Q: What is the target, and where does the binder sit on it?

A: The target is RNase P subunit RPR2 from Halobacteria, possibly just one domain of it. The binder, a nanobody, is modelled against a site where strands lie beside helical and loop residues. All structures and binding outcomes here are computed predictions, not measurements.

Q: Here is the target sequence: MVRHDTATCPDCDSLLWFGTKSEGNGWAVYYECTACGFERRAGRIAMADVDDRDAVWERAEGMGEQF

And here is the starting nanobody: EVQLVESGGGLVQPGGSLRLSCAASGRTLFLFVMAWFRQAPGQEREFVAGILLPGGSTLYADSVRGRFTNSRDNSKNTLYLQMNSLRAEDTAVYYCAASDDYLPSGFRDPSQYDYWGQGTLVTVSS

In silico complex, binder last:
């Protein structure tokens, strides 16, 4: 439950929220709008590419640039 | 595997305070969220408070806001719930929960959490 500082929903311009979901040896990153229901898979992070949860979260937040 | 062990429950008078602890062990390096839930007899398990481990953002149920505080130690292996101004309706078994994934809409949903402790009883009674 973390609102992105700058990424906005393409449908309604509200700020987006993002999270991670376990997927194989890593996580899928999802961005969603709580106002209108927009949801998009933003990318994936492999466990082998990160050292801890902070690194995962930092990369997930960086995927907000695509919105 | 992650194991969670709660402690700190007990009997306290209304208006009193207790501090609950949840010790996490095992594969804790990639935990994203930890939360407290509670269950009173005959009731469903209820979200109390949660913390997003990256960044430390906290969320509280409206019924405990201003009275309960989540925190954690620097090791990030122990979650605390400081409970002040306790009321009879706070009587419940308190459970610690954790997950290594998280979708924003599921923070308050018990099904979001894969790991659970066995609970610690808090009784608030005169």
């Amino acid at each position: 439950m973390v609102r992105h500082d700058t990424a906005t929903c393409p449908d309604c311009d509200s700020l987006l929220w993002f999270g991670t979901k376990s997927e194989g040896n890593g996580w899928a990153v999802y961005y969603e709008c709580t106002a209108c229901g927009f949801e998009r898979r933003a990318g994936r992070i492999a466990m082998a590419d990160v050292d801890d949860r902070d690194a995962v979260w930092e990369r997930a937040e960086g995927m907000g640039e695509q919105f | 595997e992650v194991q969670l062990v709660e402690s700190g429950g007990g009997l306290v008078q209304p208006g009193g305070s207790l501090r609950l602890s949840c010790a996490a062990s095992g594969r804790t390096l990639f935990l994203f969220v930890m939360a407290w839930f509670r269950q009173a007899p005959g009731q469903e398990r209820e979200f109390v408070a949660g913390i997003l481990l990256p960044g430390g953002s906290t969320l509280y149920a409206d019924s405990v806001r201003g009275r309960f505080t989540n925190s954690r130690d620097n090791s990030k292996n122990t979650l605390y719930l400081q409970m002040n101004s306790l009321r009879a309706e706070d009587t419940a078994v308190y459970y610690c929960a954790a997950s290594d994934d998280y979708l924003p809409s599921g923070f308050r949903d018990p099904s979001q959490y894969d790991y659970w402790g066995q609970g610690t009883l808090v009784t608030v009674s005169s």

Numbering is sequential along each chain, and each trial alters the parent sequence, meaning the best binder so far. The first makes L29S, D100I and L103E. L29 rests against target D52 and hydrogen-bonds to target R53, D100 grazes target S22 and W27, and L103 grazes target T20. Do these changes make the binder less effective?

A: No, it is predicted to be more effective, and this becomes the parent sequence. S29 keeps a backbone bond to target R53, the I100 backbone bonds to target W27, and E103 has no stable partner. Binder F32 and Y102 lose contact with target W27 and M1, respectively. The new bond may help, but no single change can be credited.

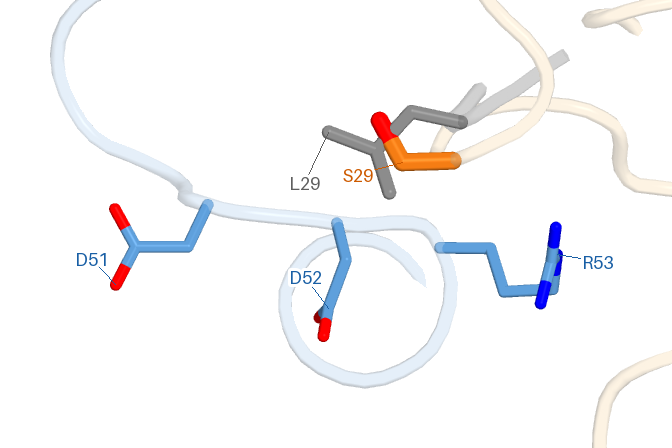
L29S near target D51, D52 and R53, with the old side chain gray, the new one orange and target residues blue. Only one of the repeated predictions is pictured each time, with dashes for its possible hydrogen bonds; a bond that most other predictions lack is treated as absent in the text.

Q: Next come F30I, P54S and E103H. F30 nestles among target W27, M47, V50, D51, D52 and V56, P54 lies against target R53 and W57, and E103 is free. Gain, loss or neutral?

A: A large predicted loss, with no reliable placement of the binder. Isoleucine may fill the partly hydrophobic pocket less well than a flat aromatic ring, though the other changes could also matter.

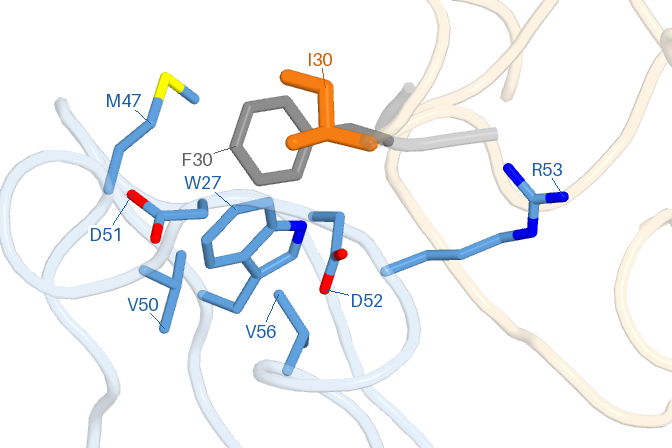
F30I among target W27, M47, V50 and V56.

Q: Should F30S, L52V and L59A be avoided? F30 occupies that pocket, L52 touches target V2 and W57, and L59 brushes target M1.

A: As a set, yes: predicted binding drops sharply, and no convincing complex emerges. Small, polar serine would probably leave the pocket underfilled, and valine has less reach toward target W57.

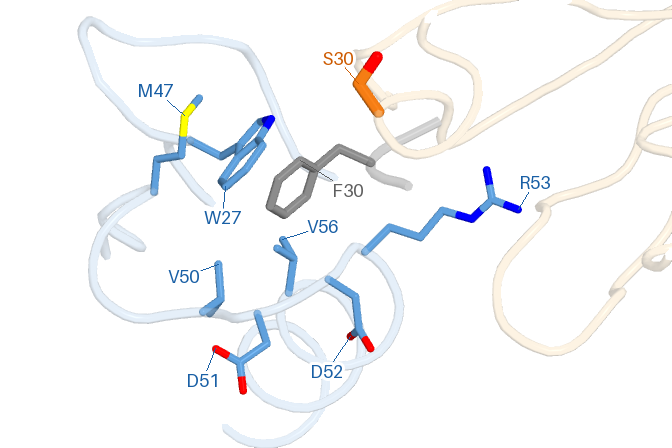
F30S among target W27, M47, V50 and V56.

Q: What happens to affinity with D109R and S111E? Both are in the third binding loop, CDR3, and neither old residue consistently touches the target.

A: Predicted affinity holds about steady, so the parent sequence stays. Neither new residue finds a lasting partner, which may be why the altered charges are tolerated.

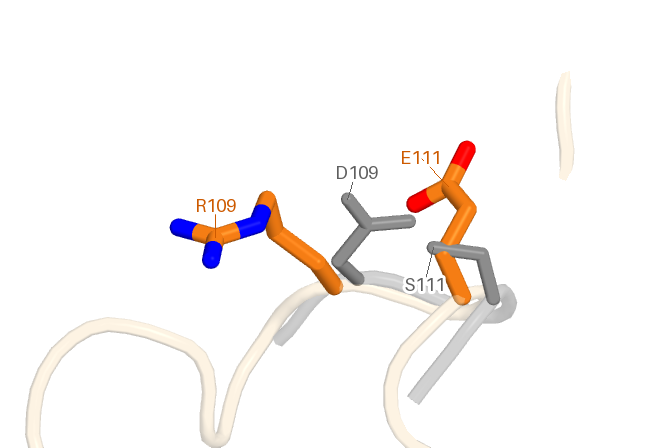
D109R and S111E, with no target residue near enough to draw.

Q: Do I100L and E103I weaken the binder? I100 bonds to target W27 through its backbone, while E103 has no regular contact.

A: Yes, greatly in the prediction, and the binding position becomes uncertain. Leucine has the same backbone groups, so that bond alone does not explain it. Isoleucine's branching near the backbone may shape the loop at position 100, or position 103 may prefer a charged residue.

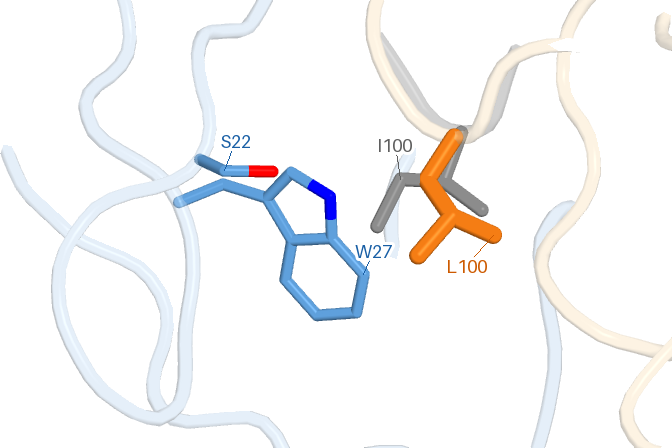
I100L beside target S22 and W27.

Q: How would you label P54F, I100V and E103Y: gain, loss or neutral? P54 contacts target R53 and W57, I100 bonds to target W27, and E103 remains free.

A: Loss, predicted to be large, with no trustworthy contacts to inspect. Phenylalanine adds bulk and removes proline's backbone constraint, which could disturb CDR2, but the two CDR3 changes are also suspects.

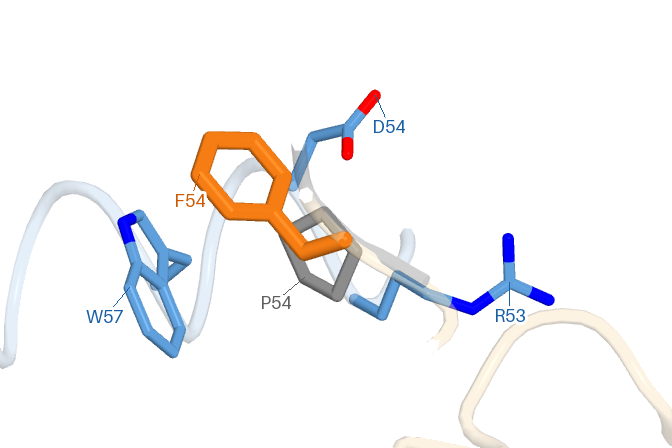
P54F near target R53, D54 and W57.

Q: Is there reason to avoid F32L, D101N and S111E? F32 lies against target R53, V56 and W57. D101 touches target T20, K21 and S22, hydrogen-bonding to the last.

A: No, predicted binding improves, and all three enter the parent sequence. L32 keeps the contact with target R53, while N101 retains the bonds to target S22 and adds one to target T20. Binder S57 now bonds to the backbone of target M1, and binder Y102 meets target W57. Asparagine's amide can both donate and accept hydrogen bonds, which plausibly suits this polar strand, although its effect is not isolated.

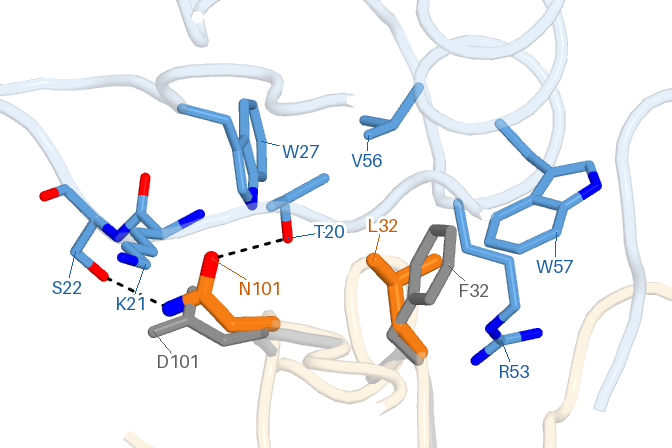
D101N and F32L with target T20, K21, S22, R53 and W57.

Q: How does affinity respond to V33L and D109R? Neither old residue has a steady target contact.

A: Predicted affinity rises, and both join the parent sequence. Neither new residue engages the target, and binder S57 and F107 lose their contacts with target M1, so the contacts do not explain the gain. D109R is part of the earlier neutral pair, which hints that V33L helps, perhaps through packing within the nanobody.

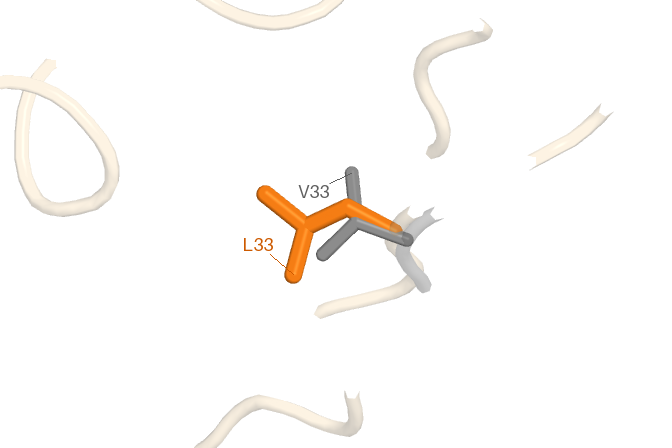
V33L, with no target residue near enough to draw.

Q: Is the binder less effective with L32F, L52P and P104S? In the current parent sequence, L32 touches target R53 and W57, L52 touches target W57, and P104 sits on target W17, F18, G19 and E32.

A: Yes, it is predicted to be far less effective. F32 adds contact with target V56, but P52 has no partner, and S104 leaves the strand patch to bond with the backbone of target M1. Binder T28 and L53 also let go of target R53. Removing one proline ring from its seat and forcing another into CDR2 probably shifts the whole fit.

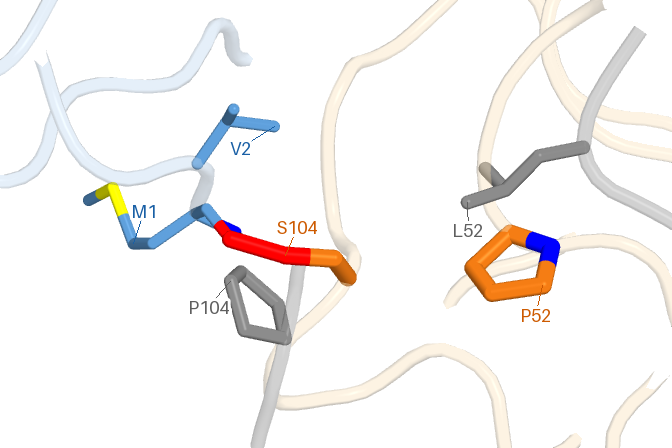
P104S and L52P near target M1 and V2, with the old binder laid onto the new pose.

Q: Do T28S, F30L and P104L amount to a gain, a loss or neither? The T28 backbone bonds to target R53, F30 fills its pocket, and P104 covers the strand patch.

A: A large predicted loss, without a dependable binding arrangement. Both leucines are hydrophobic, so greasiness alone seems insufficient. Ring shape may matter at either position or at both.

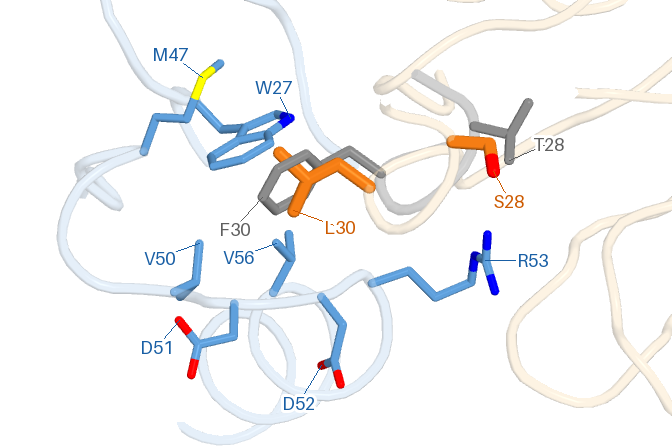
F30L and T28S with target W27, M47, R53 and V56.

Q: Should a designer avoid L53E and Y102H? Binder L53 leans on target R53. Y102 makes backbone bonds to target T20 and rests against target W57.

A: Together, yes: computed binding falls steeply, and the binder cannot be placed with confidence. Glutamate might seem a natural partner for arginine, but leucine may be serving as a nonpolar surface for its long side chain. Histidine also offers target W57 a smaller, more polar ring.

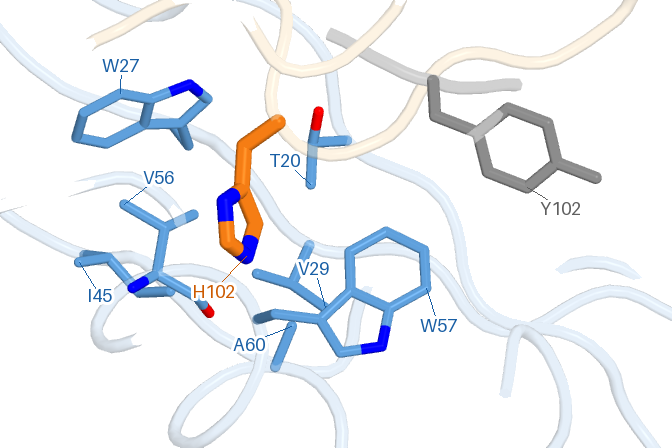
Y102H near target T20, W27 and W57, with the variant laid onto the earlier design's pose.

Q: What do S29R and Y102N do to affinity? S29 shares a backbone bond with target R53, and Y102 bridges target T20 and W57.

A: Predicted affinity falls a long way. Those contacts survive, and R29 and N102 even add bonds to the backbones of target D51 and M1, respectively. Nearby, though, binder N101 loses its bond to target K21, P104 its contact with target W17, and S105 its bond to target E32. CDR3 may sit less well without the tyrosine ring, and new hydrogen bonds need not compensate.

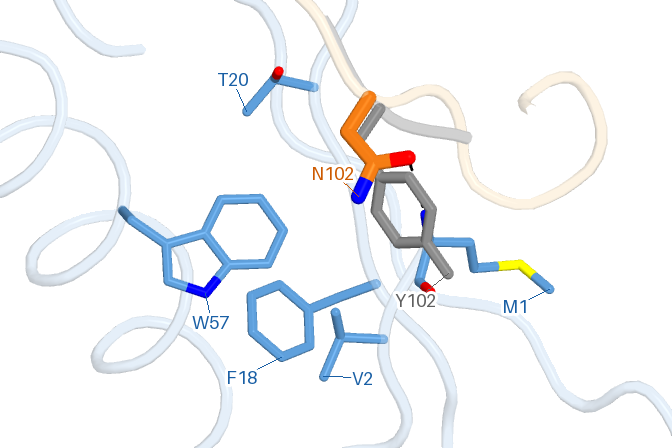
Y102N with target M1, T20 and W57.

Q: Do L31K, P54I and N101G reduce binding? The L31 backbone bonds to target R53, P54 touches target R53 and W57, and N101 bonds along target T20, K21 and S22.

A: Yes, predicted binding is much weaker, and the geometry is unresolved. Glycine removes the amide and may loosen CDR3, lysine brings positive charge near target R53, and the proline ring is gone. Any of these could contribute.

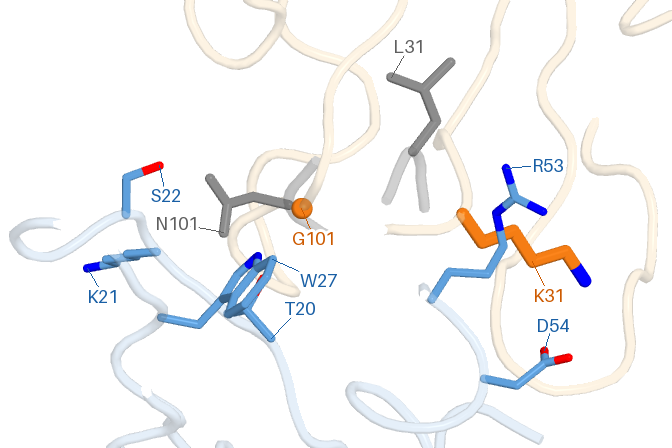
N101G and L31K near target T20, K21, S22 and R53, with the variant laid onto the earlier design's pose.

Q: Which label fits L52I, I100V and Y102N? L52 and Y102 both touch target W57, while the I100 and Y102 backbones bond to target W27 and T20, respectively.

A: Loss, and a large one in the prediction, leaving no credible pose. Y102N again appears in a much poorer variant, consistent with a role for its ring, but again it has company.

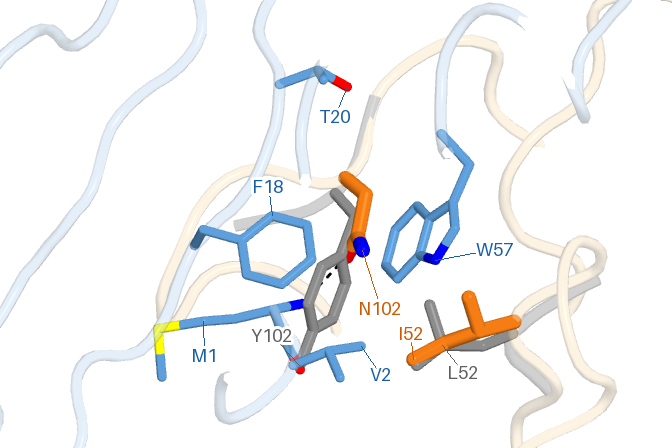
Y102N and L52I with target V2, T20 and W57.

Q: Are S29D, E103I and G106L changes to avoid? S29 bonds to the backbone of target R53, E103 now touches target K21, and G106 has no stable partner.

A: In combination, yes: expected binding drops heavily. D29 and I103 keep the old contacts, and L106 makes none, but binder N101 and S105 lose their bonds to target K21 and E32, respectively. Glutamate may complement that lysine, glycine may permit a needed turn, and aspartate may be unwelcome near target D51 and D52.

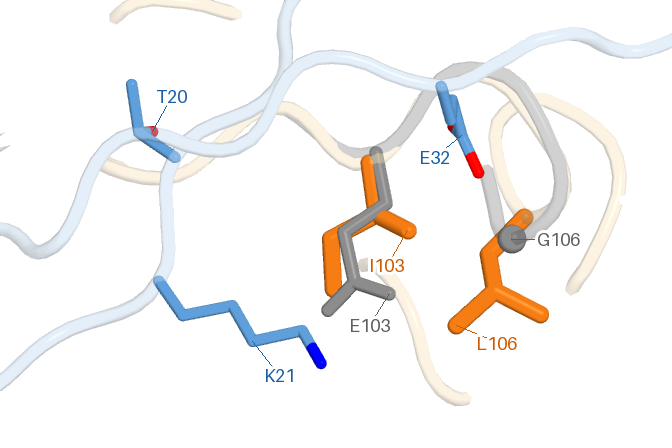
E103I and G106L near target T20, K21 and E32.

Q: Where does affinity go with T28S, F30A and P54L? T28 bonds to target R53, F30 sits in its pocket, and P54 meets target R53 and W57.

A: Predicted affinity falls sharply, and no reliable complex is found. Alanine would leave most of the pocket empty, a likely cost, though replacing P54 may add to it.

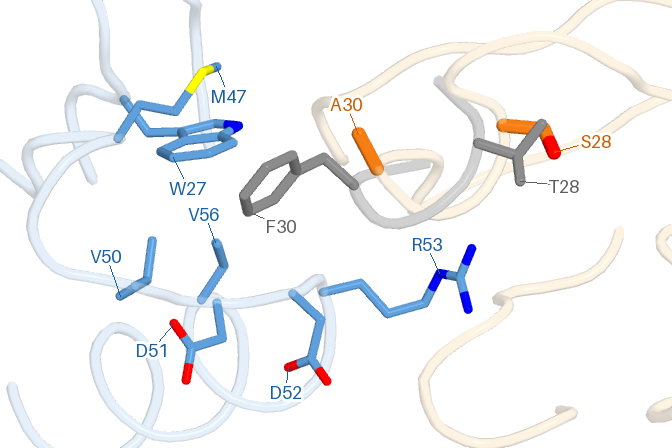
F30A and T28S near target W27, M47, R53 and V56, with the variant laid onto the earlier design's pose.

Q: Which design is best overall?

A: The parent sequence carrying L29S, F32L, V33L, D100I, D101N, L103E, D109R and S111E. It is predicted to bind far better than the start, with moderate confidence in its interface. Its sequence is: EVQLVESGGGLVQPGGSLRLSCAASGRTSFLLLMAWFRQAPGQEREFVAGILLPGGSTLYADSVRGRFTNSRDNSKNTLYLQMNSLRAEDTAVYYCAASINYEPSGFRRPEQYDYWGQGTLVTVSS

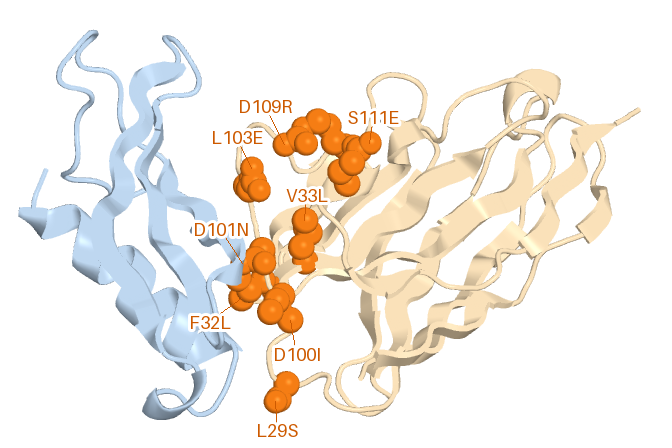
The final complex, with the target pale blue, the binder pale orange and side chains that differ from the start as orange spheres.

Q: What does this target want from a binder?

A: On the helical side, the predictions favor aromatic F30 in the pocket around target W27, M47 and V56. The backbone of binder positions 28, 29 and 31 holds target R53, while nonpolar binder L32, L52, L53 and P54 cover target R53 and W57.

Along the strands, they favor branched I100 with its backbone bond to target W27, an amide at 101 for target T20 to S22, and tyrosine at 102 between target T20 and W57. Glutamate at 103 lies by target K21, proline at 104 covers target W17 to G19, and serine at 105 bonds to target E32. Binder positions 109 and 111 tolerate charge.

The predictions argue against replacing the rings of binder F30, P54, Y102 and P104, or assuming that similar hydrophobic residues are interchangeable at 52 and 100. Every trial combines changes, so these preferences are inferred from recurring patterns.